# Redesigning a nanobody against a Streptomyces recombinase family protein

The target is a recombinase family protein from an unclassified Streptomyces, possibly just one domain of it.

Target sequence: MKTEELTPSGDAPRAFIYDRHATATTAILDIRLDRCRAYALSQGWDIAGVWLDLGDHALGHHRPQFHALCMAMQETHGPAICLIGDWDRLTRDRAHGAEMRDKVRLAGGHCETAEGETNRSKERASSFGSLNPAL

Starting nanobody (VHH): QVQLQESGGGLVQAGGSLRLSCAASGSISRVNQWGWYRQAPGKQREFVAISTFFSPNYAGSVKGRFTISRDNAKNTVYLQMNSLEPEDTAVYYCNVILGADQYWGQGTQVTVSA

Computed backbone of the complex, before any changes:
């Protein structure tokens, strides 16, 4: 059940896994969720939970489970990551995707894909003068 | 741990109705999502209906015929299935997402005869 003594320290990032799936058959959803779990494990992240928007809730802007993910993230102390299989798991709509990423930022976290892509801009380099800010 | 037990399946003629129940043991007050899925022989499992604390959602093939509901006092989720068709024949599974984990019931058989 709980393995508190052997779990990551309080400083480990916590992964809030999100996916959406519009069609009825769910085999690919299982595969994408397993990929996200494996990615979080490889990073040493604790998994806070899984939120899925299925069917009609996977379409358009009404994403009640994404909203619930953001609410849960706001209650979390420490680094928080909205973990998705790829960017399309938020939306294919560019404007909606920006809004969803902003909601995660407002909730105190950032988005990352199971391929290691992130929407967090790096801060300007301050040591040795060699690194420019990344987008 | 959460254990799920489905009941209410059986044989029914096309056009008939059944009500499935999924009772949970253990603490489920913080369940993210309750759902019903089904799998016919030789086919992939498919989503049927989902209940959250917001509005319920349905697969297109059952919308308007099936209704998901829950009784929090009994830790039980229901699937009312009306206007059943032979294509609804499958094993129906209850699913719960609680935190990082998913829990599945053993399934209950629904058979709709022509």
């Amino acid at each position: 059940m709980k393995t508190e003594e052997l779990t990551p320290s309080g400083d480990a990032p916590r992964a809030f896994i999100y996916d959406r799936h519009a069609t009825a058959t769910t085999a690919i959803l299982d595969i994408r969720l397993d990929r996200c779990r494996a990615y979080a494990l490889s990073q040493g992240w604790d998994i806070a939970g899984v939120w899925l928007d299925l069917g009609d809730h996977a379409l358009g802007h009404h994403r009640p489970q994404f909203h619930a993910l953001c609410m849960a993230m706001q209650e979390t102390h420490g680094p928080a990551i909205c973990l998705i299989g790829d960017w399309d798991r938020l939306t294919r709509d560019r404007a909606h995707g920006a809004e969803m990423r902003d909601k995660v930022r407002l909730a105190g976290g950032h988005c990352e894909t199971a391929e290691g892509e992130t929407n967090r801009s790096k801060e300007r380099a301050s040591s040795f003068g060699s690194l420019n800010p990344a987008l | 741990q959460v254990q799920l037990q489905e009941s209410g399946g059986g044989l029914v003629q096309a056009g008939g109705s059944l009500r499935l129940s999924c009772a949970a043991s253990g603490s489920i007050s913080r369940v993210n999502q309750w759902g019903w899925y089904r799998q016919a022989p030789g086919k992939q499992r498919e989503f049927v209906a989902i209940s959250t604390f917001f509005s319920p959602n349905y697969a297109g093939s059952v919308k308007g015929r099936f209704t998901i509901s829950r009784d929090n006092a009994k830790n039980t989720v229901y699937l009312q299935m009306n206007s059943l068709e032979p294509e609804d024949t499958a094993v129906y599974y209850c699913n719960v997402i609680l935190g990082a984990d998913q829990y599945w019931g053993q399934g209950t058989q629904v058979t709709v005869s022509a």

The site centres on target strand residues Val50, Trp51, Leu52 and Leu54. Around them lie a loop with Ala24 and Thr25, and helical stretches carrying Thr26 and Asp30, Asp56 and His57, and Pro64 through Ala68. The nanobody reaches this surface with both its CDR loops and its framework, whose Arg45 and Lys63 form salt bridges with target Asp30 and Asp56, respectively. Numbering runs sequentially along each chain and follows no antibody scheme.

All structures and outcomes here are computed, and none has been confirmed by experiment. Every mutation is in the binder, and each round is compared with the current lead, initially the starting nanobody.

## Round 1: Q33V, F54V and N57D

With Q33V, F54V and N57D, the binder is predicted to hold the target far more loosely. In the lead, CDR1's Gln33 only grazes target Leu52 and Gln65. In CDR2, Phe54 rests against target Pro64 and His67, while Asn57 hydrogen-bonds to the backbone of target Leu54 and leans on His57.

The variant has no reliable modelled pose. Valine offers less surface than phenylalanine, and aspartate lacks asparagine's donor group, but neither change can be singled out.

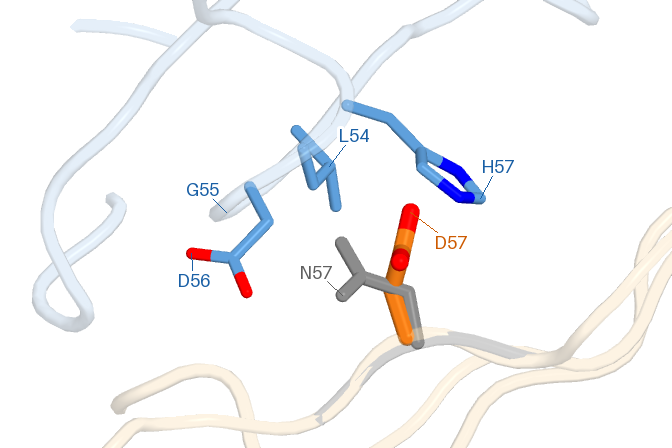
N57D, laid onto the earlier design's pose near target Leu54, Gly55, Asp56 and His57, with the old side chain gray, the new one orange and target residues blue. Throughout, dashed lines are the polar contacts of just the one model drawn; the text counts only contacts that most of the models share.

## Round 2: T52R

Introduce T52R and you get a steep decline in predicted binding. The binder's Thr52, in CDR2, just brushes target Gln65, and with arginine there the complex cannot be placed confidently. A long, charged side chain may not fit where a compact one sat, so even a light contact need not mean spare room.

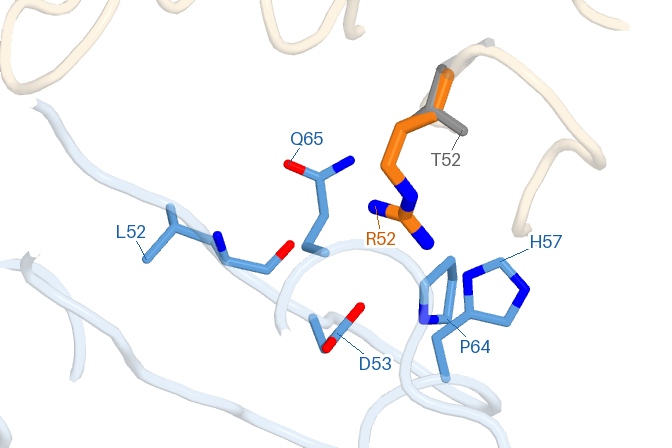
T52R, laid onto the earlier design's pose near target Leu52, His57, Pro64 and Gln65.

## Round 3: I50F, T52P and S55H

Together, I50F, T52P and S55H leave the computed affinity badly compromised. All sit in CDR2, where Ile50 makes a hydrophobic contact with target Leu54, Thr52 skims Gln65, and Ser55 lies at the edge of target His57 and His62.

No dependable pose emerges. The new aromatic rings could crowd the interface and proline could distort the backbone, though their effects cannot be separated.

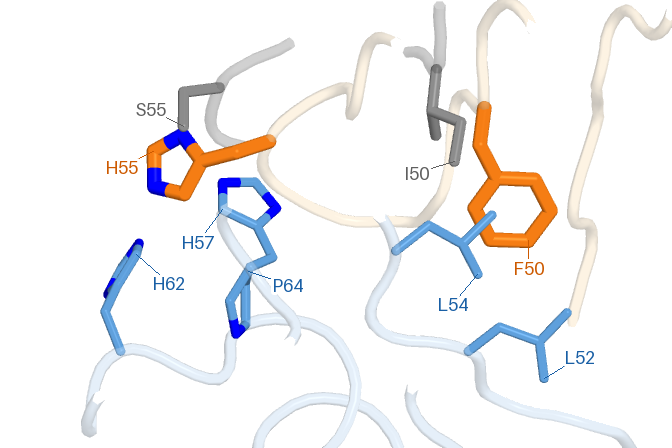
I50F and S55H, with target Leu52, Leu54, His57, His62 and Pro64.

## Round 4: N32A

N32A is expected to weaken the complex, though less severely than the changes so far. The binder's Asn32, in CDR1, makes only glancing contact with target Val50, Trp51 and Gln65, and the alanine variant's position is uncertain. Those faint contacts hardly explain the loss. The amide may help shape the loop or suit the polar surroundings of Gln65.

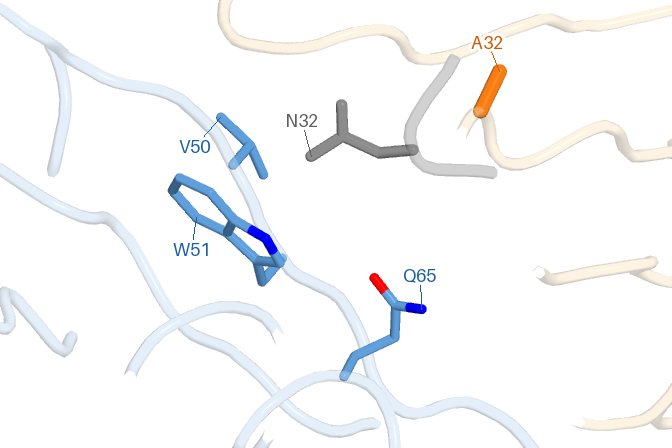
N32A, with target Val50, Trp51 and Gln65.

## Round 5: N57L

With N57L alone, the modelled grip on the target is much looser. Leucine is close to asparagine in size, but its side chain cannot form a hydrogen bond like the one binder Asn57 makes to the backbone of target Leu54. There is no trustworthy pose to inspect, but a greasy group next to that polar backbone is a plausible cause.

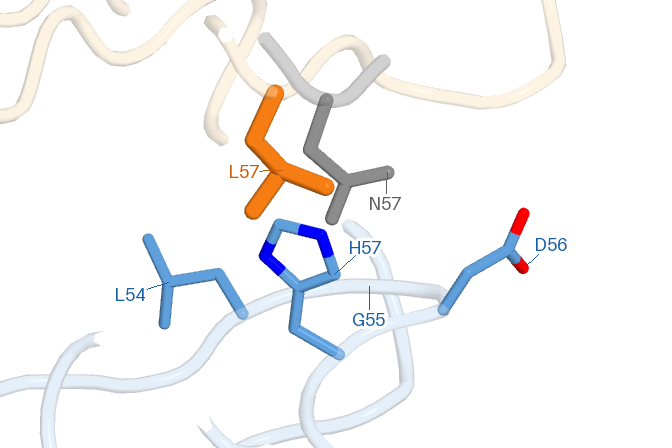
N57L, with target Leu54, Gly55, Asp56 and His57.

## Round 6: P56Y, N57R and G99I

Combine P56Y, N57R and G99I, and predicted binding falls sharply. In the lead, CDR2's Pro56 is in slight contact with target His57, Asn57 bonds to the target's Leu54 backbone, and CDR3's Gly99 forms a backbone-to-backbone hydrogen bond with target Val50.

The variant does not settle into a convincing pose. Every replacement adds bulk, and two of them sit where the binder meets the target's main chain, so crowding is a reasonable guess.

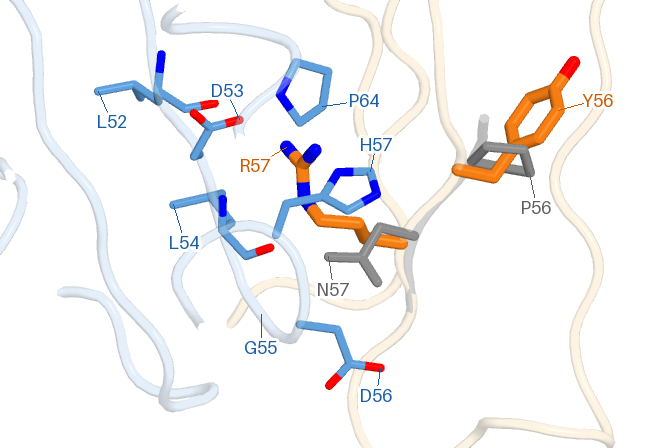
N57R and P56Y, laid onto the earlier design's pose near target Leu54, Gly55, Asp56 and His57.

## Round 7: N57W

Introduced into the binder, N57W gives a greatly reduced predicted affinity, again without a clear pose. Tryptophan can donate a hydrogen bond, but from a large, rigid ring that probably cannot take asparagine's place between target Leu54 and His57. Considered alongside leucine, it suggests that both size and polarity matter here.

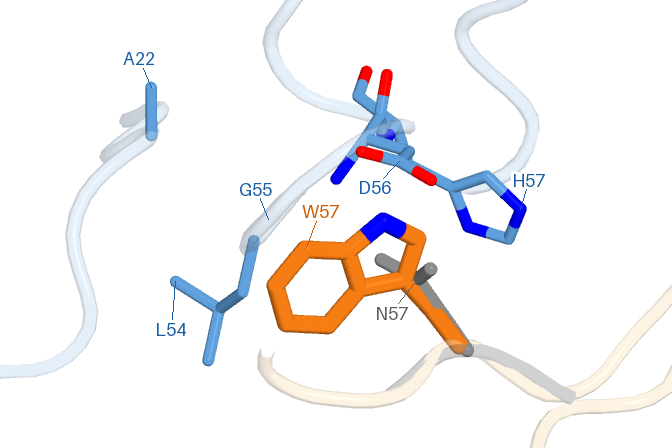
N57W, laid onto the earlier design's pose near target Leu54, Gly55, Asp56 and His57.

## Round 8: I97T

I97T is expected to weaken the complex considerably. The binder's Ile97, in CDR3, lies against Val50 and Leu52, a hydrophobic patch on the target strand. Threonine keeps the branched shape but is shorter and carries a hydroxyl. The resulting pose is unreliable, and the likely lesson is that this patch needs nonpolar cover.

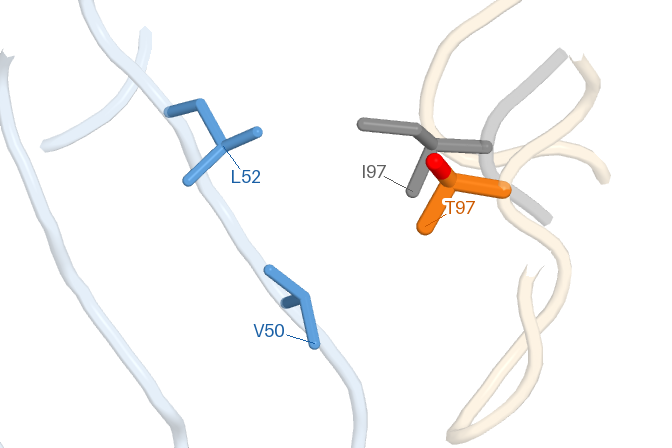
I97T, with target Val50 and Leu52.

## Round 9: N57S

With N57S, the binder is predicted to hold the target more tightly. Binder Ser57 keeps both the hydrogen bond to the backbone of target Leu54 and the contact with His57, so the contacts at this position do not explain the gain. Perhaps a smaller polar group does the same job while letting CDR2 settle more comfortably.

Elsewhere, binder Phe54 now also reaches target Ala68, while Gly99 no longer makes its hydrogen bond to Val50. The N57S design becomes the current lead.

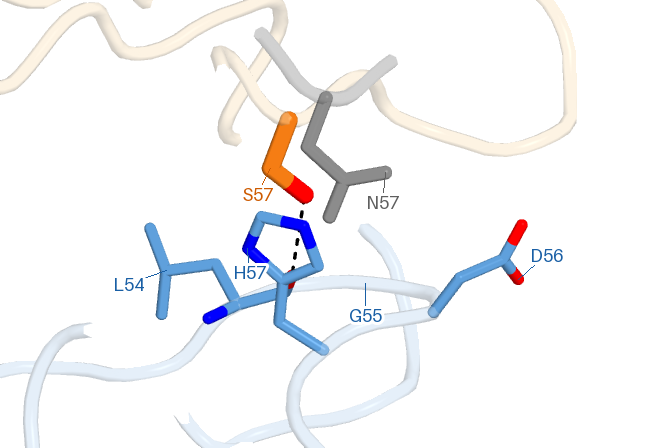
N57S, with target Leu54, Gly55, Asp56 and His57.

## Round 10: S57Y

Put in S57Y and the result is a large drop in computed binding. Tyrosine has a hydroxyl, as serine does, but holds it at the far end of an aromatic ring, presumably too far out to preserve the bond to the target's Leu54 backbone. No credible pose is found, which fits the idea that this spot suits a small polar residue.

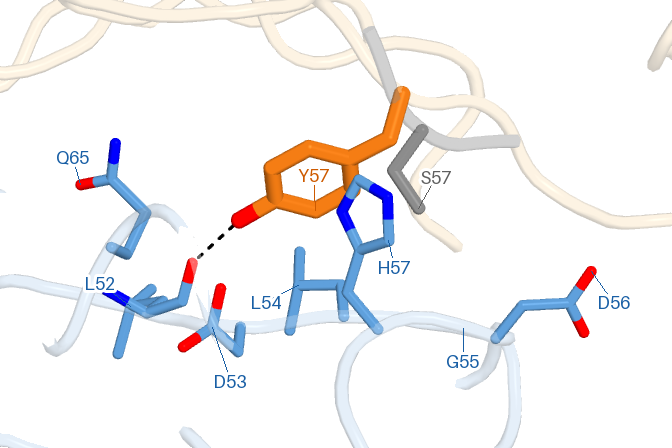
S57Y, with target Leu54, Gly55, Asp56 and His57.

## Round 11: F54T, P56T and S57D

The CDR2 mutations F54T, P56T and S57D severely compromise the predicted affinity and leave the pose unresolved. They remove the ring that covers target Pro64, His67 and Ala68, loosen the loop where proline grazed target His57, and replace the hydrogen-bonding serine with a negative charge near target Asp56.

Any of these could hurt. As in round 1, loss of binder Phe54 coincides with aspartate at position 57, so the two remain entangled.

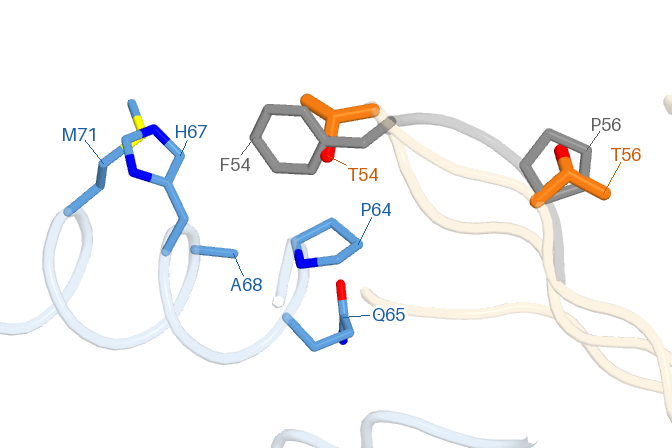
F54T and P56T, laid onto the earlier design's pose near target Pro64, Gln65, His67 and Ala68.

## Round 12: G99L

G99L is expected to make the complex much weaker. In the current lead, CDR3's Gly99 only skims target Ala48, Gly49 and Val50, and leucine does no more. Binder Ser55 even gains a hydrogen bond to target His57, so the contacts do not account for the decline. Glycine may allow a backbone shape that leucine resists.

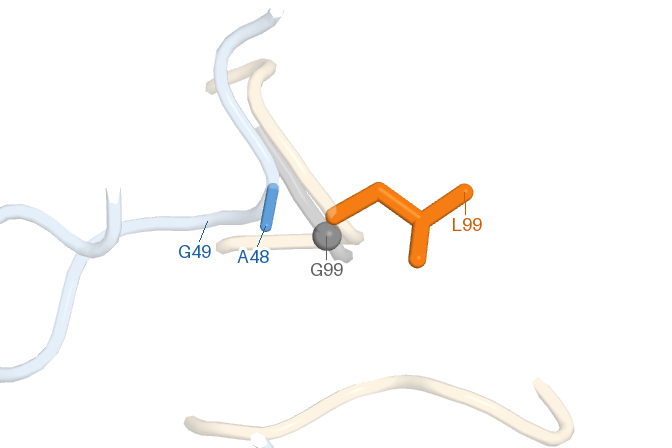
G99L, with target Ala48 and Gly49.

## Round 13: G99N

With G99N, the binder is predicted to attach far more loosely, and its placement becomes uncertain. Asparagine offers a polar group where glycine lightly met target Ala48, Gly49 and Val50. Since polar and nonpolar replacements both fare poorly, glycine's flexibility or lack of a side chain is probably what counts.

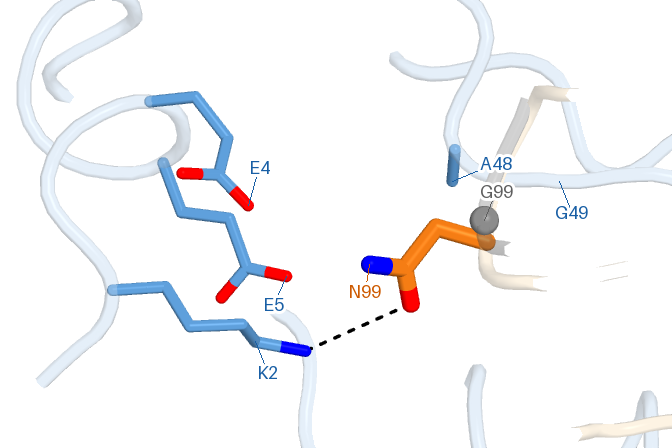
G99N, with target Ala48 and Gly49 and the target's Lys2, Glu4 and Glu5.

## Round 14: Q33H, I50M and S57L

Introduce Q33H, I50M and S57L, and modelled binding declines steeply, with no well-defined pose. Histidine replaces a glutamine on the fringe of target Leu52 and Gln65, methionine replaces the isoleucine against target Leu54, and leucine removes the hydrogen-bonding serine. Leucine at binder position 57 was already damaging by itself in round 5, so this result says little about the other two mutations.

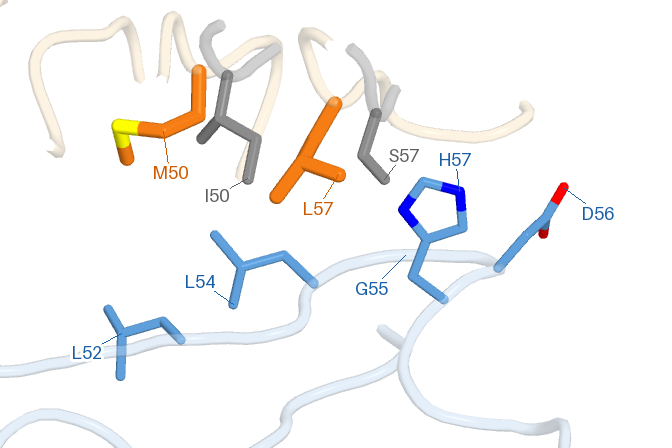
S57L and I50M, with target Leu52, Leu54, Gly55, Asp56 and His57.

## Round 15: Q33M, Y58K and I97W

Introduced together, Q33M, Y58K and I97W give an improved predicted affinity. Binder Met33 nestles against target Trp51 and Leu52, where glutamine had only faint contact with Leu52 and Gln65. Ile97 had come to touch target Val50 and Leu52 only lightly in the current lead, whereas Trp97 covers both and extends to target Leu33. In CDR2, Lys58 grazes target Gly55 just as tyrosine did.

Binder Asn32 and Thr52 also gain hydrogen bonds to target Gln65. Ser57 trades its packing against target His57 for a hydrogen bond to it, and Ile50 loses its packing against target Leu54.

Fuller coverage of the hydrophobic strand is a plausible explanation, consistent with round 8, but no single mutation can take the credit. All three are carried forward.

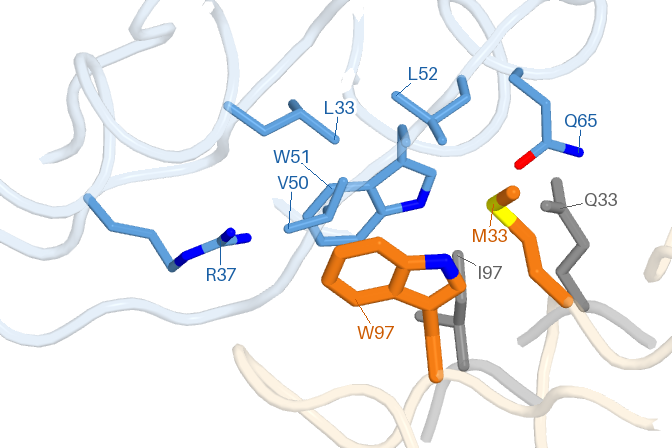
Q33M and I97W, with target Leu33, Val50, Trp51, Leu52 and Gln65.

## What this target wants from a binder

The best design overall combines Q33M, N57S, Y58K and I97W. It is predicted to bind far better than the starting nanobody, with moderate confidence in the modelled interface.

Final sequence: QVQLQESGGGLVQAGGSLRLSCAASGSISRVNMWGWYRQAPGKQREFVAISTFFSPSKAGSVKGRFTISRDNAKNTVYLQMNSLEPEDTAVYYCNVWLGADQYWGQGTQVTVSA

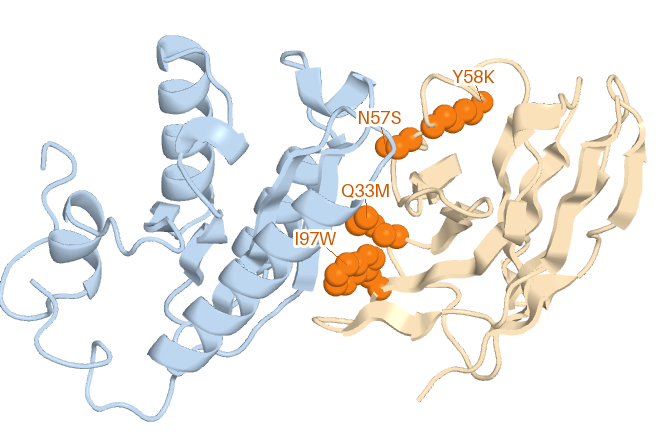
The whole final complex, with the target pale blue, the binder pale orange and side chains that differ from the start as orange spheres.

The predictions favor generous hydrophobic cover for target Val50, Trp51 and Leu52, supplied here by binder Met33 and Trp97. They favor a small, neutral, polar residue at binder position 57, beside target Leu54 and His57, with serine the best of those tried. Asn32 and Thr52, which end up hydrogen-bonded to target Gln65, appear worth keeping, as does Gly99.

Binder Phe54 provides an aromatic face for target Pro64, His67 and Ala68, although it was never changed alone. The framework contacts persist but went untested: binder Tyr37, Glu46 and Phe47 meet the target's Ala24 to Thr26 stretch, and Arg45 and Lys63 pair with its aspartates.

The computed results argue against bulky or greasy side chains at binder position 57, arginine at 52, alanine at 32, a small polar residue at 97, and giving up the glycine at 99.